# An antibody Fv against Jeotgalibacillus RNA 2',3'-cyclic phosphodiesterase

The binder covered a surface of Jeotgalibacillus RNA 2',3'-cyclic phosphodiesterase made of helices, connecting loops and strands, where exposed hydrophobic side chains lay among polar and acidic ones.

Target sequence: MQLEALEMSNPHYFIAAELPADVKEKIEKQKKQWSEKFKFKQWTHMEDLHITLAFLGAADEKEIEQYQRYLKEKIPELPAADLVIERTDYFGREANPRIFWIGPKDELGLQTLYNLVQQIVAKAGGTTEKRPYRPHITLAKKWIGNETFQLPESIQAIDFTVSSVALYRIHPAESPKYEVVARFMMQQ

Starting Fv: VH: EVQLVESGGGLVQPGGSLRLSCAASGYIFRYLGMNWVRQAPGKGLEWVGWIKRYNGKTTYAADFKRRFTFSLDTSKSTAYLQMNSLRAEDTAVYYCAKMGSESDNTIVAFDVWGQGTLVTVSS VL: DIQMTQSPSSLSASVGDRVTITCSASQDFYSPYNWYQQKPGKAPKVLIYFADKLQSGVPSRFSGSGSGTDFTLTISSLQPEDFATYYCQQLNPLGATFGQGTKVEIK

Here is the predicted structure of the unmutated complex.
């Protein structure tokens, strides 16, 4: 009864920039090497790798249809974004981080895409993010090693183009846990 | 502390060529590209174009793309602007400027500028 | 082609006056809008980024506002050192576009 009541909440969704398959494979190779060295509780599944643009939280079918309509209209207005992933970093404490991630350096195209998605969220009545945007790809969560985490200096640079945005549904009990609900292509 | 220093300006005749340099110091050049902006005497700022550091991709404002060429020498932390077929209306102070990023991508503006180098195109 | 229309082209004001400069873009790219100050013989310097964010070291009498395609720079109490030309800029994935500039003269 208690567990059934908790599981009746609306599904959770987010909007993200998609990574090309070959980029996911390059990241997976490095991530596997790091997973042999670093003791994190969870490592992101290769198919779940992404760059978040907005968290939508729990949403009903009507809200999701509205997000899809705005995304379909607006995402094609922006040109694809060229990115370079080579930064390594963390969130949380340096010695035992909550999140280990990689990400791009400053890229105007990704910043403009983020700004557009945040405006779509506001227009649809959602809650926008007030904190500065920190684009990243989460590799692992919750350090559980006995030793101090030592952040790698960098990842070998991965140069690629973001051409699409996806609306994802979260399935917390699965791996991979993110289902693409809809995909929206940027201007070529 | 980041500094940009342009050089290579001077007097040149119409139809001539000139190469400007933008030397960067105090900044890891491979993370950011370079912008070129010019200003004719008594006139406003005019964006000439940019070169992205990583893939060498260039974008030129339409008026420049046949006569001007950007390049980078990352080993010298230097960006170049090659100007060909110069005209009197190309007389201007030429600036290089970097697109700013503090850690966490919180600033997206031309945050550091050189002091400029004067190009005079005159017979 | 993106165009930035800045108004006025020049103005004269007294020390202590409130000054407002406007800028309109022909197209919204959801991109940062920035304001620059340029004094004679000097390179421009950024005052405001992201329409309303004050650059470090810039006096609080400067402020920016606006959204979409219409943006405003305000100087709440003009000082003698604010004599300069001011430029708006849209910085978008296809390039950068500057307004024509506004020359502010102190009377």
């Amino acid at each position: 009864m208690q567990l059934e009541a908790l599981e009746m909440s609306n599904p959770h969704y987010f909007i993200a920039a998609e990574l090309p398959a070959d980029v996911k494979e390059k990241i997976e190779k490095q991530k596997k090497q790091w997973s042999e060295k670093f003791k994190f509780k969870q490592w992101t599944h290769m198919e779940d790798l992404h760059i978040t643009l907005a968290f939508l939280g729990a949403a009903d079918e009507k809200e999701i249809e509205q997000y899809q309509r705005y995304l379909k209209e607006k995402i094609p207005e922006l040109p694809a974004a060229d990115l370079v992933i080579e930064r390594t970093d963390y969130f949380g404490r340096e010695a035992n981080p909550r999140i280990f991630w990689i990400g791009p350096k400053d890229e105007l195209g990704l910043q403009t895409l983020y700004n557009l998605v945040q405006q779509i969220v506001a227009k649809a009545g959602g809650t926008t993010e007030k904190r500065p945007y920190r684009p990243h790809i989460t590799l692992a969560k919750k350090w559980i090693g006995n030793e101090t985490f030592q952040l790698p200096e960098s990842i070998q640079a991965i140069d690629f183009t973001v051409s699409s945005v996806a609306l994802y549904r979260i399935h917390p009990a699965e791996s991979p846990k993110y289902e693409v609900v809809a995909r929206f292509m940027m201007q070529q | 502390e980041v500094q940009l220093v342009e050089s290579g300006g001077g007097l040149v005749q119409p139809g001539g060529s000139l190469r400007l340099s933008c030397a960067a110091s105090g900044y890891i050049f491979r993370y950011l590209g370079m912008n070129w902006v010019r200003q004719a005497p008594g006139k406003g700022l005019e964006w000439v174009g940019w070169i992205k550091r990583y893939n060498g991709k260039t974008t030129y404002a339409a008026d420049f793309k046949r006569r001007f060429t950007f390049s980078l020498d990352t080993s010298k932390s230097t960006a170049y602007l090659q100007m060909n077929s110069l005209r009197a209306e190309d007389t201007a102070v030429y600036y290089c400027a970097k697109m700013g990023s503090e850690s966490d991508n919180t600033i997206v503006a031309f945050d550091v500028w050189g002091q400029g180098t004067l190009v005079t195109v005159s017979s | 082609d993106i165009q930035m229309t800045q108004s006025p082209s020049s103005l004269s004001a007294s020390v202590g006056d409130r000054v407002t400069i406007t800028c309109s873009a022909s197209q919204d790219f959801y991109s940062p809008y920035n304001w620059y100050q340029q004094k004679p013989g000097k390179a421009p310097k950024v005052l405001i980024y992201f329409a309303d964010k004050l650059q470090s070291g810039v006096p609080s009498r400067f402020s920016g506002s606006g959204s979409g395609t219409d943006f405003t720079l305000t100087i709440s109490s003009l000082q003698p050192e604010d004599f300069a030309t001011y430029y708006c800029q849209q910085l978008n994935p296809l390039g950068a576009t500057f307004g024509q500039g506004t020359k502010v003269e102190i009377k």

All structures were computed, and every effect came from comparing modelled interfaces rather than from measurement. H: and L: mark the antibody's heavy and light chains, each numbered sequentially, and unprefixed residues are the target's. Each step was compared with the parent sequence, the best design up to then.

## The heavy-chain side of the site

Step 1 changed H:Val108 to Phe in CDR-H3, where valine had only grazed Leu108. The predicted gain was large, and the substitution was kept. The ring lay against Asp106, Glu107, Leu108 and Gln111, probably filling space that valine could not reach.

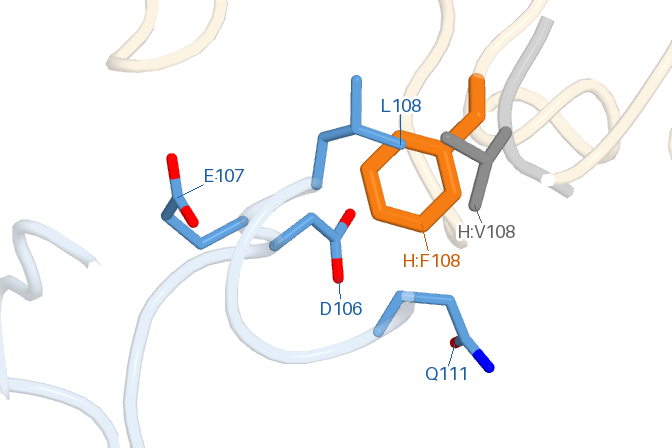
H:Val108 to Phe beside Asp106, Glu107, Leu108 and Gln111, with the old side chain gray, the new one orange and the target blue. These views use one predicted model apiece and draw its polar contacts as dashes; the text counts only contacts that most of the models share.

Step 2 combined H:Tyr54 to Arg, H:Asn105 to Gln and L:Pro93 to Ala. The tyrosine had contacted Asp82 and Val84, the proline Pro79, Gly109 and Thr112, and the asparagine nothing consistently. Predicted binding was unchanged, and the parent sequence stayed. A new arginine salt bridge to Asp159 and an alanine backbone hydrogen bond to Thr112 may have been offset by lost contacts with Asp106 and Leu108.

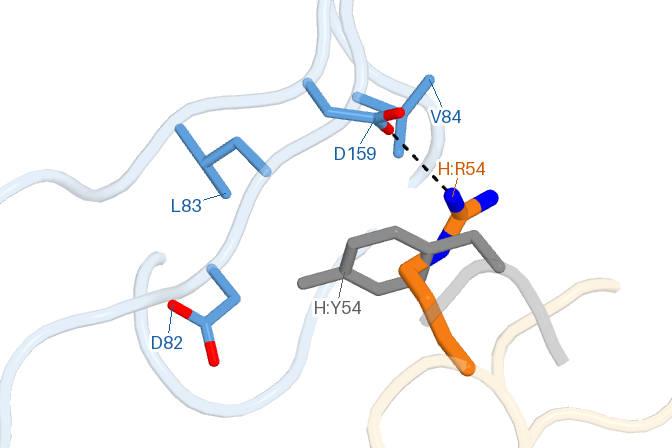
H:Tyr54 to Arg near Asp82, Val84 and Asp159.

Step 3 tried H:Tyr31 to Glu, L:Asp28 to His and L:Pro93 to His. The tyrosine had rested on Val84 and Lys105, the aspartate had brushed Gln119, and the proline sat as before. A large predicted loss followed. Glutamate paired with Lys105 and L:His28 hydrogen-bonded to Gln119, but these bonds apparently could not repay the packing lost at Val84 and Gly109.

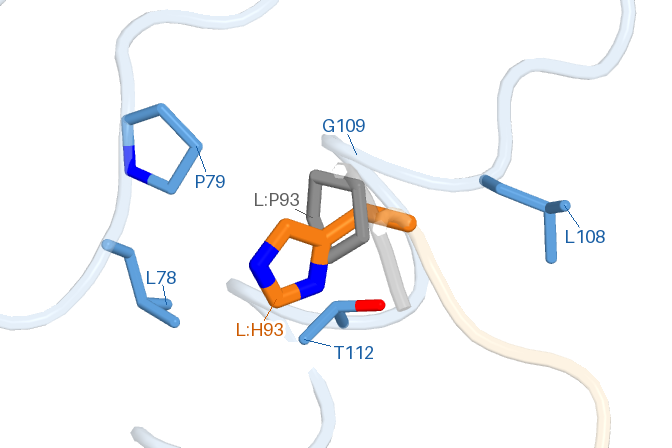
L:Pro93 to His near Pro79, Gly109 and Thr112.

## The light-chain loops

Step 4 made L:Asp28 to His, L:Tyr30 to Thr and L:Phe50 to His. The aspartate had skimmed Gln119 and the phenylalanine had touched Gln111, while the tyrosine had bonded to Lys74 and lain along Asn115, Leu116 and Gln119. The variant was much less likely to bind, by the model. Threonine and L:His28 made new hydrogen bonds, but L:His50 lost touch with the target. Giving up two large aromatic rings probably cost more than the bonds returned.

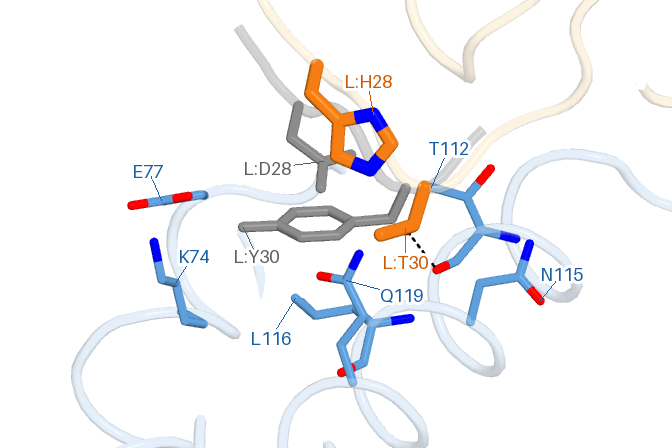
L:Tyr30 to Thr and L:Asp28 to His near Lys74, Asn115, Leu116 and Gln119.

Step 5 changed L:Lys53 to Arg, at a CDR-L2 position with no lasting contact. Predicted binding was unchanged, and the substitution was dropped. Arginine did not engage the target either.

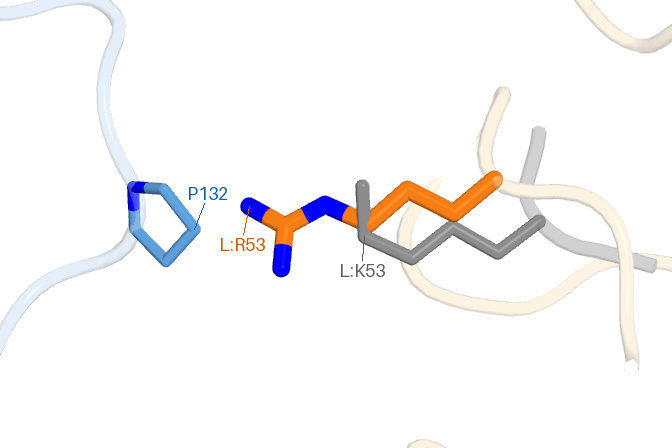
L:Lys53 to Arg near Pro132.

Step 6 brought together H:Asn105 to Gln, L:Pro32 to Asn and L:Pro93 to Ala. The asparagine had been free, L:Pro32 had touched Leu108, and L:Pro93 had covered Pro79, Gly109 and Thr112. Predicted binding improved, and all three were carried forward. L:Asn32 hydrogen-bonded to Asn115, and H:Gln105 just reached Pro132. Alanine, which has the backbone NH that proline lacks, bonded to Thr112. Both new bonds plausibly helped, though neither was tested alone.

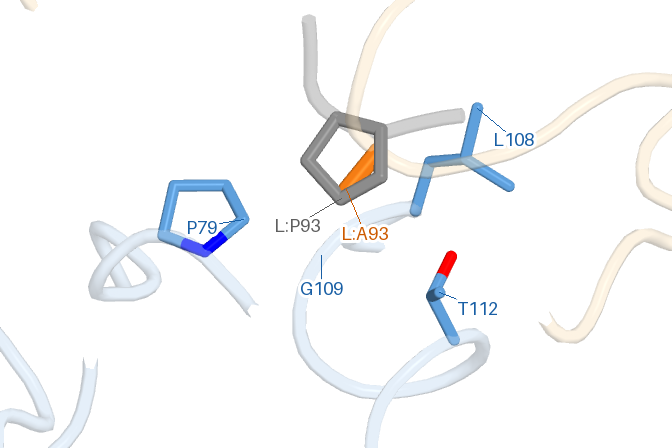
L:Pro93 to Ala beside Pro79, Gly109 and Thr112.

## Aromatic positions across the interface

Step 7 paired H:Phe108 to Tyr with L:Phe29 to Tyr. The first ring had packed against Glu107, Leu108 and Gln111, the second against Glu77 and Leu78. The result was a predicted loss. H:Tyr108 held its place and bonded to the Glu107 backbone, whereas L:Tyr29 left its partners and barely reached Thr112. That displacement may explain the loss.

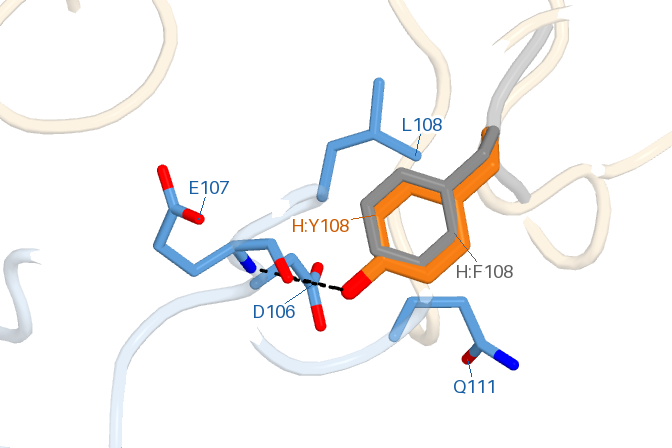
H:Phe108 to Tyr beside Glu107, Leu108 and Gln111.

In step 8, the substitutions were H:Tyr31 to Lys and L:Tyr30 to Met. The heavy-chain tyrosine had bonded to Glu86 and touched Lys105, and the light-chain one had bonded to Glu77 and spanned Leu78, Asn115, Leu116 and Gln119. Predicted binding was reduced. Lysine formed a salt bridge with Glu86, but H:Arg30 lost its own, suggesting a mere exchange. Methionine retained much of the packing but lacked the Glu77 bond and missed Gln119.

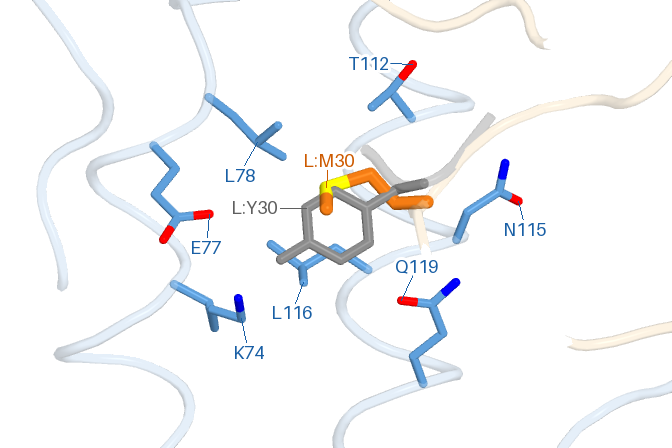
L:Tyr30 to Met near Glu77, Leu78, Asn115 and Gln119.

Step 9 introduced H:Tyr54 to Arg and L:Phe29 to Lys. The rings had contacted Asp82 and Val84, and Glu77 and Leu78, respectively. By the model, this design was more likely to bind, and it became the parent sequence. Arginine stayed on Val84 and formed a salt bridge with Asp159, while lysine paired with Glu77. Positive charge seemed to suit both acidic edges, although the arginine had brought no net gain in step 2's combination.

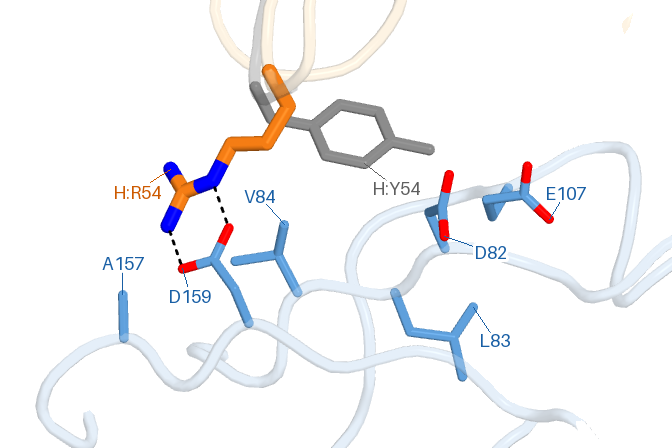
H:Tyr54 to Arg beside Asp82, Val84 and Asp159.

## The helical face around Gln111 and Asn115

Step 10 made L:Asp28 to Asn and L:Tyr30 to Thr. The aspartate had hydrogen-bonded to Gln119, and the tyrosine had linked Glu77 with Asn115, Leu116 and Gln119. Predicted binding was greatly reduced. Asparagine only grazed Gln119, threonine reached neither Gln119 nor Glu77, and the L:Lys29 salt bridge disappeared. CDR-L1 had probably lost much of its grip.

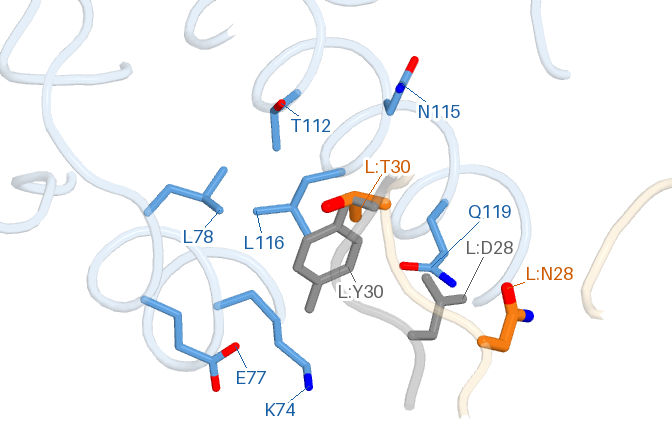
L:Tyr30 to Thr and L:Asp28 to Asn near Glu77, Asn115 and Gln119.

Step 11 tested H:Ser101 to Thr, H:Phe108 to Met and L:Asn92 to Asp. Serine had brushed Asp106, phenylalanine had occupied the Leu108 patch, and asparagine had touched Thr112. This gave a predicted loss. All three replacements kept the same partners, so the contacts did not explain it.

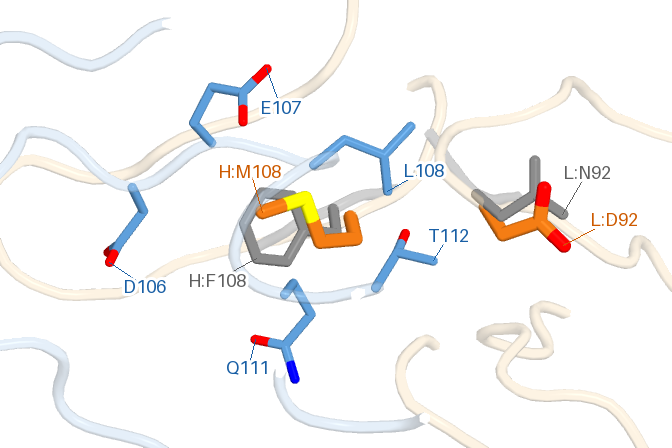
H:Phe108 to Met and L:Asn92 to Asp near Leu108, Gln111 and Thr112.

Step 12 combined H:Phe108 to Tyr, L:Tyr30 to Arg and L:Phe50 to Trp. The old rings had contacted the Leu108 patch, Glu77 and the Asn115 helix, and Gln111, respectively. The design was far less likely to bind, by the model. Tyrosine again bonded to the Glu107 backbone, but arginine abandoned Glu77 and Leu116, and tryptophan found no stable partner. The binder shifted, perhaps to accommodate the larger side chains, bringing L:Lys29 near the like-charged Lys74.

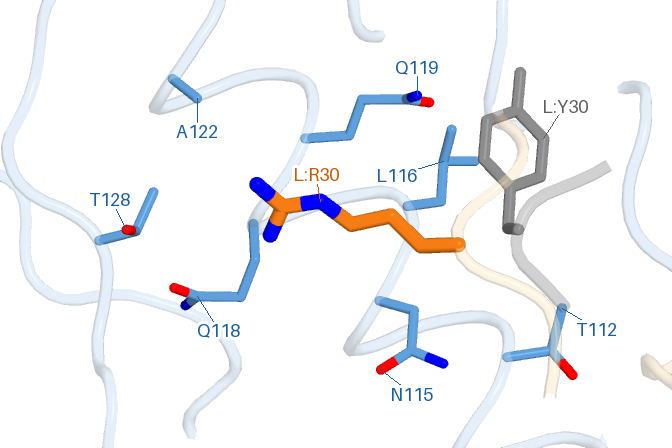
L:Tyr30 to Arg near Asn115, Gln118 and Gln119.

Step 13 made H:Ile107 to Asn, L:Tyr30 to Leu and L:Ser31 to Gly. Isoleucine had leaned on Asp106, tyrosine had bridged Glu77 and the Asn115 helix, and serine had skimmed Asn115. The predicted loss was large. H:Asn107 left the target, and leucine touched Leu116 and Gln119 but could not bond to Glu77. The L:Lys29 and L:Asn32 bonds also vanished, possibly because glycine loosened the loop.

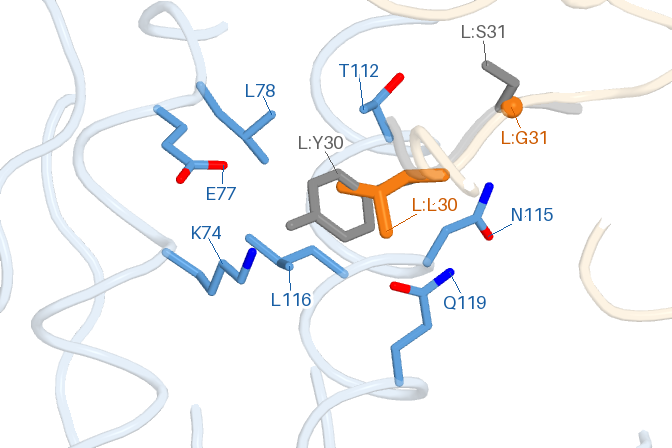
L:Tyr30 to Leu and L:Ser31 to Gly near Glu77, Asn115 and Leu116.

## CDR-L3 and its neighbours

Step 14 tried H:Ser101 to Asp, L:Tyr30 to His and L:Leu91 to Phe. Serine had grazed Asp106, tyrosine had held Glu77 and the Asn115 helix, and leucine had touched Leu108. Predicted binding was reduced. Phenylalanine stayed on Leu108, aspartate made no contact, and histidine kept the helix packing and bonded to Gln119. Both links to Glu77 were gone, a plausible cause.

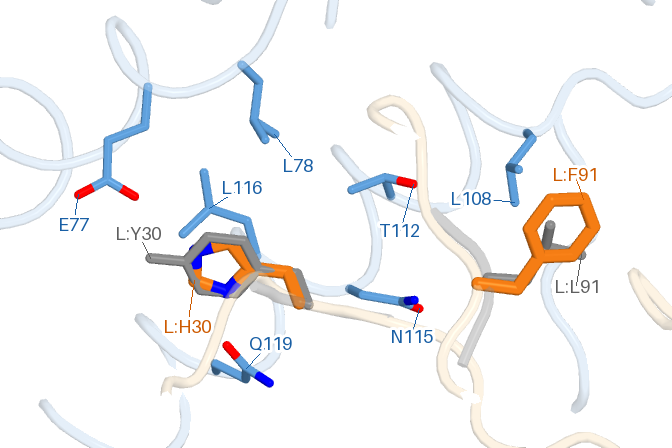
L:Tyr30 to His and L:Leu91 to Phe near Glu77, Leu108 and Gln119.

Step 15 introduced H:Arg53 to Ile, L:Lys53 to Arg and L:Leu91 to Ile. The arginine had lacked a partner, the lysine had just reached Pro132, and the leucine had rested on Leu108. There was a predicted gain, and all three were kept. L:Arg53 packed against Pro132, L:Ile91 remained on Leu108, and H:Ile53 stayed clear. A closer fit may have helped, but L:Lys53 to Arg alone had been neutral in step 5, so the source was uncertain.

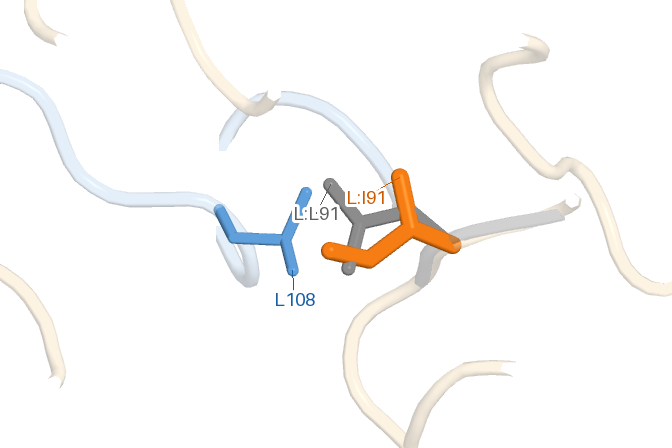
L:Leu91 to Ile beside Leu108.

Step 16 paired L:Asn32 to Tyr with L:Ala93 to Gln. Asparagine had bonded to Asn115, and alanine had touched Pro79 and bonded to Thr112 through its backbone. Predicted binding was sharply reduced. Tyrosine bonded to Gln111 instead and glutamine to Thr112, while L:Lys29, L:Phe50 and L:Asn92 lost contacts. The added bulk probably crowded out these neighbours.

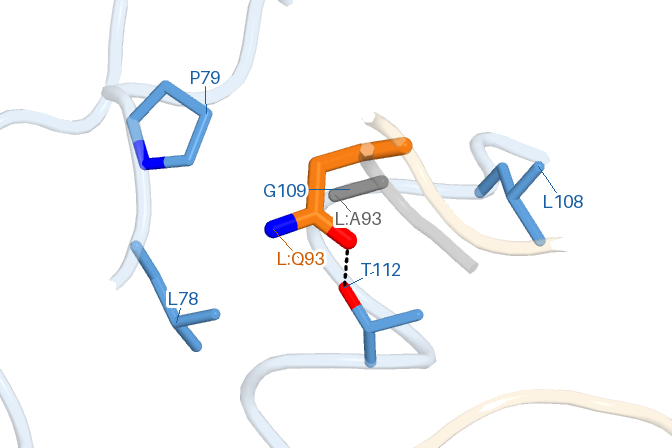
L:Ala93 to Gln near Pro79, Gly109 and Thr112.

## What the target surface favored

The best design came from step 15 and carried the substitutions of steps 1, 6, 9 and 15. Its interface was confidently modelled, and its predicted binding was greatly improved over the start.

Final Fv: VH: EVQLVESGGGLVQPGGSLRLSCAASGYIFRYLGMNWVRQAPGKGLEWVGWIKIRNGKTTYAADFKRRFTFSLDTSKSTAYLQMNSLRAEDTAVYYCAKMGSESDQTIFAFDVWGQGTLVTVSS VL: DIQMTQSPSSLSASVGDRVTITCSASQDKYSNYNWYQQKPGKAPKVLIYFADRLQSGVPSRFSGSGSGTDFTLTISSLQPEDFATYYCQQINALGATFGQGTKVEIK

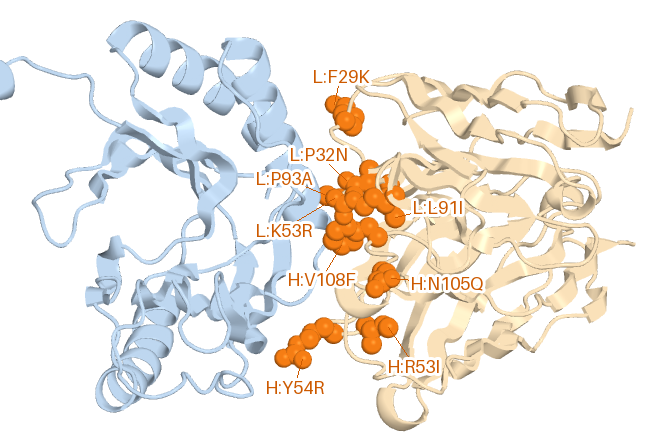
The final complex, with the target pale blue, the binder pale orange and side chains differing from the start as orange spheres.

The predictions favored a hydrophobic core over Leu108. Phenylalanine at H:108 was the only substitution shown to help by itself, and it worked alongside H:Trp50 and an aliphatic residue at L:91. On the helices, they favored tyrosine at L:30 to span Glu77, Asn115, Leu116 and Gln119, asparagine at L:32 to bond with Asn115, and a small residue with a free backbone NH at L:93. The acidic rim suited positive side chains, with L:Lys29 at Glu77, H:Lys52 at Asp82 and Glu107, and H:Arg54 at Asp159.

Every variant that replaced L:Tyr30, H:Tyr31, H:Phe108 or L:Phe50 was a predicted loss, though none isolated the substitution. The predictions therefore argued against removing these rings, against bulky residues at L:32 and L:93, and against gaining a polar bond at the expense of existing packing.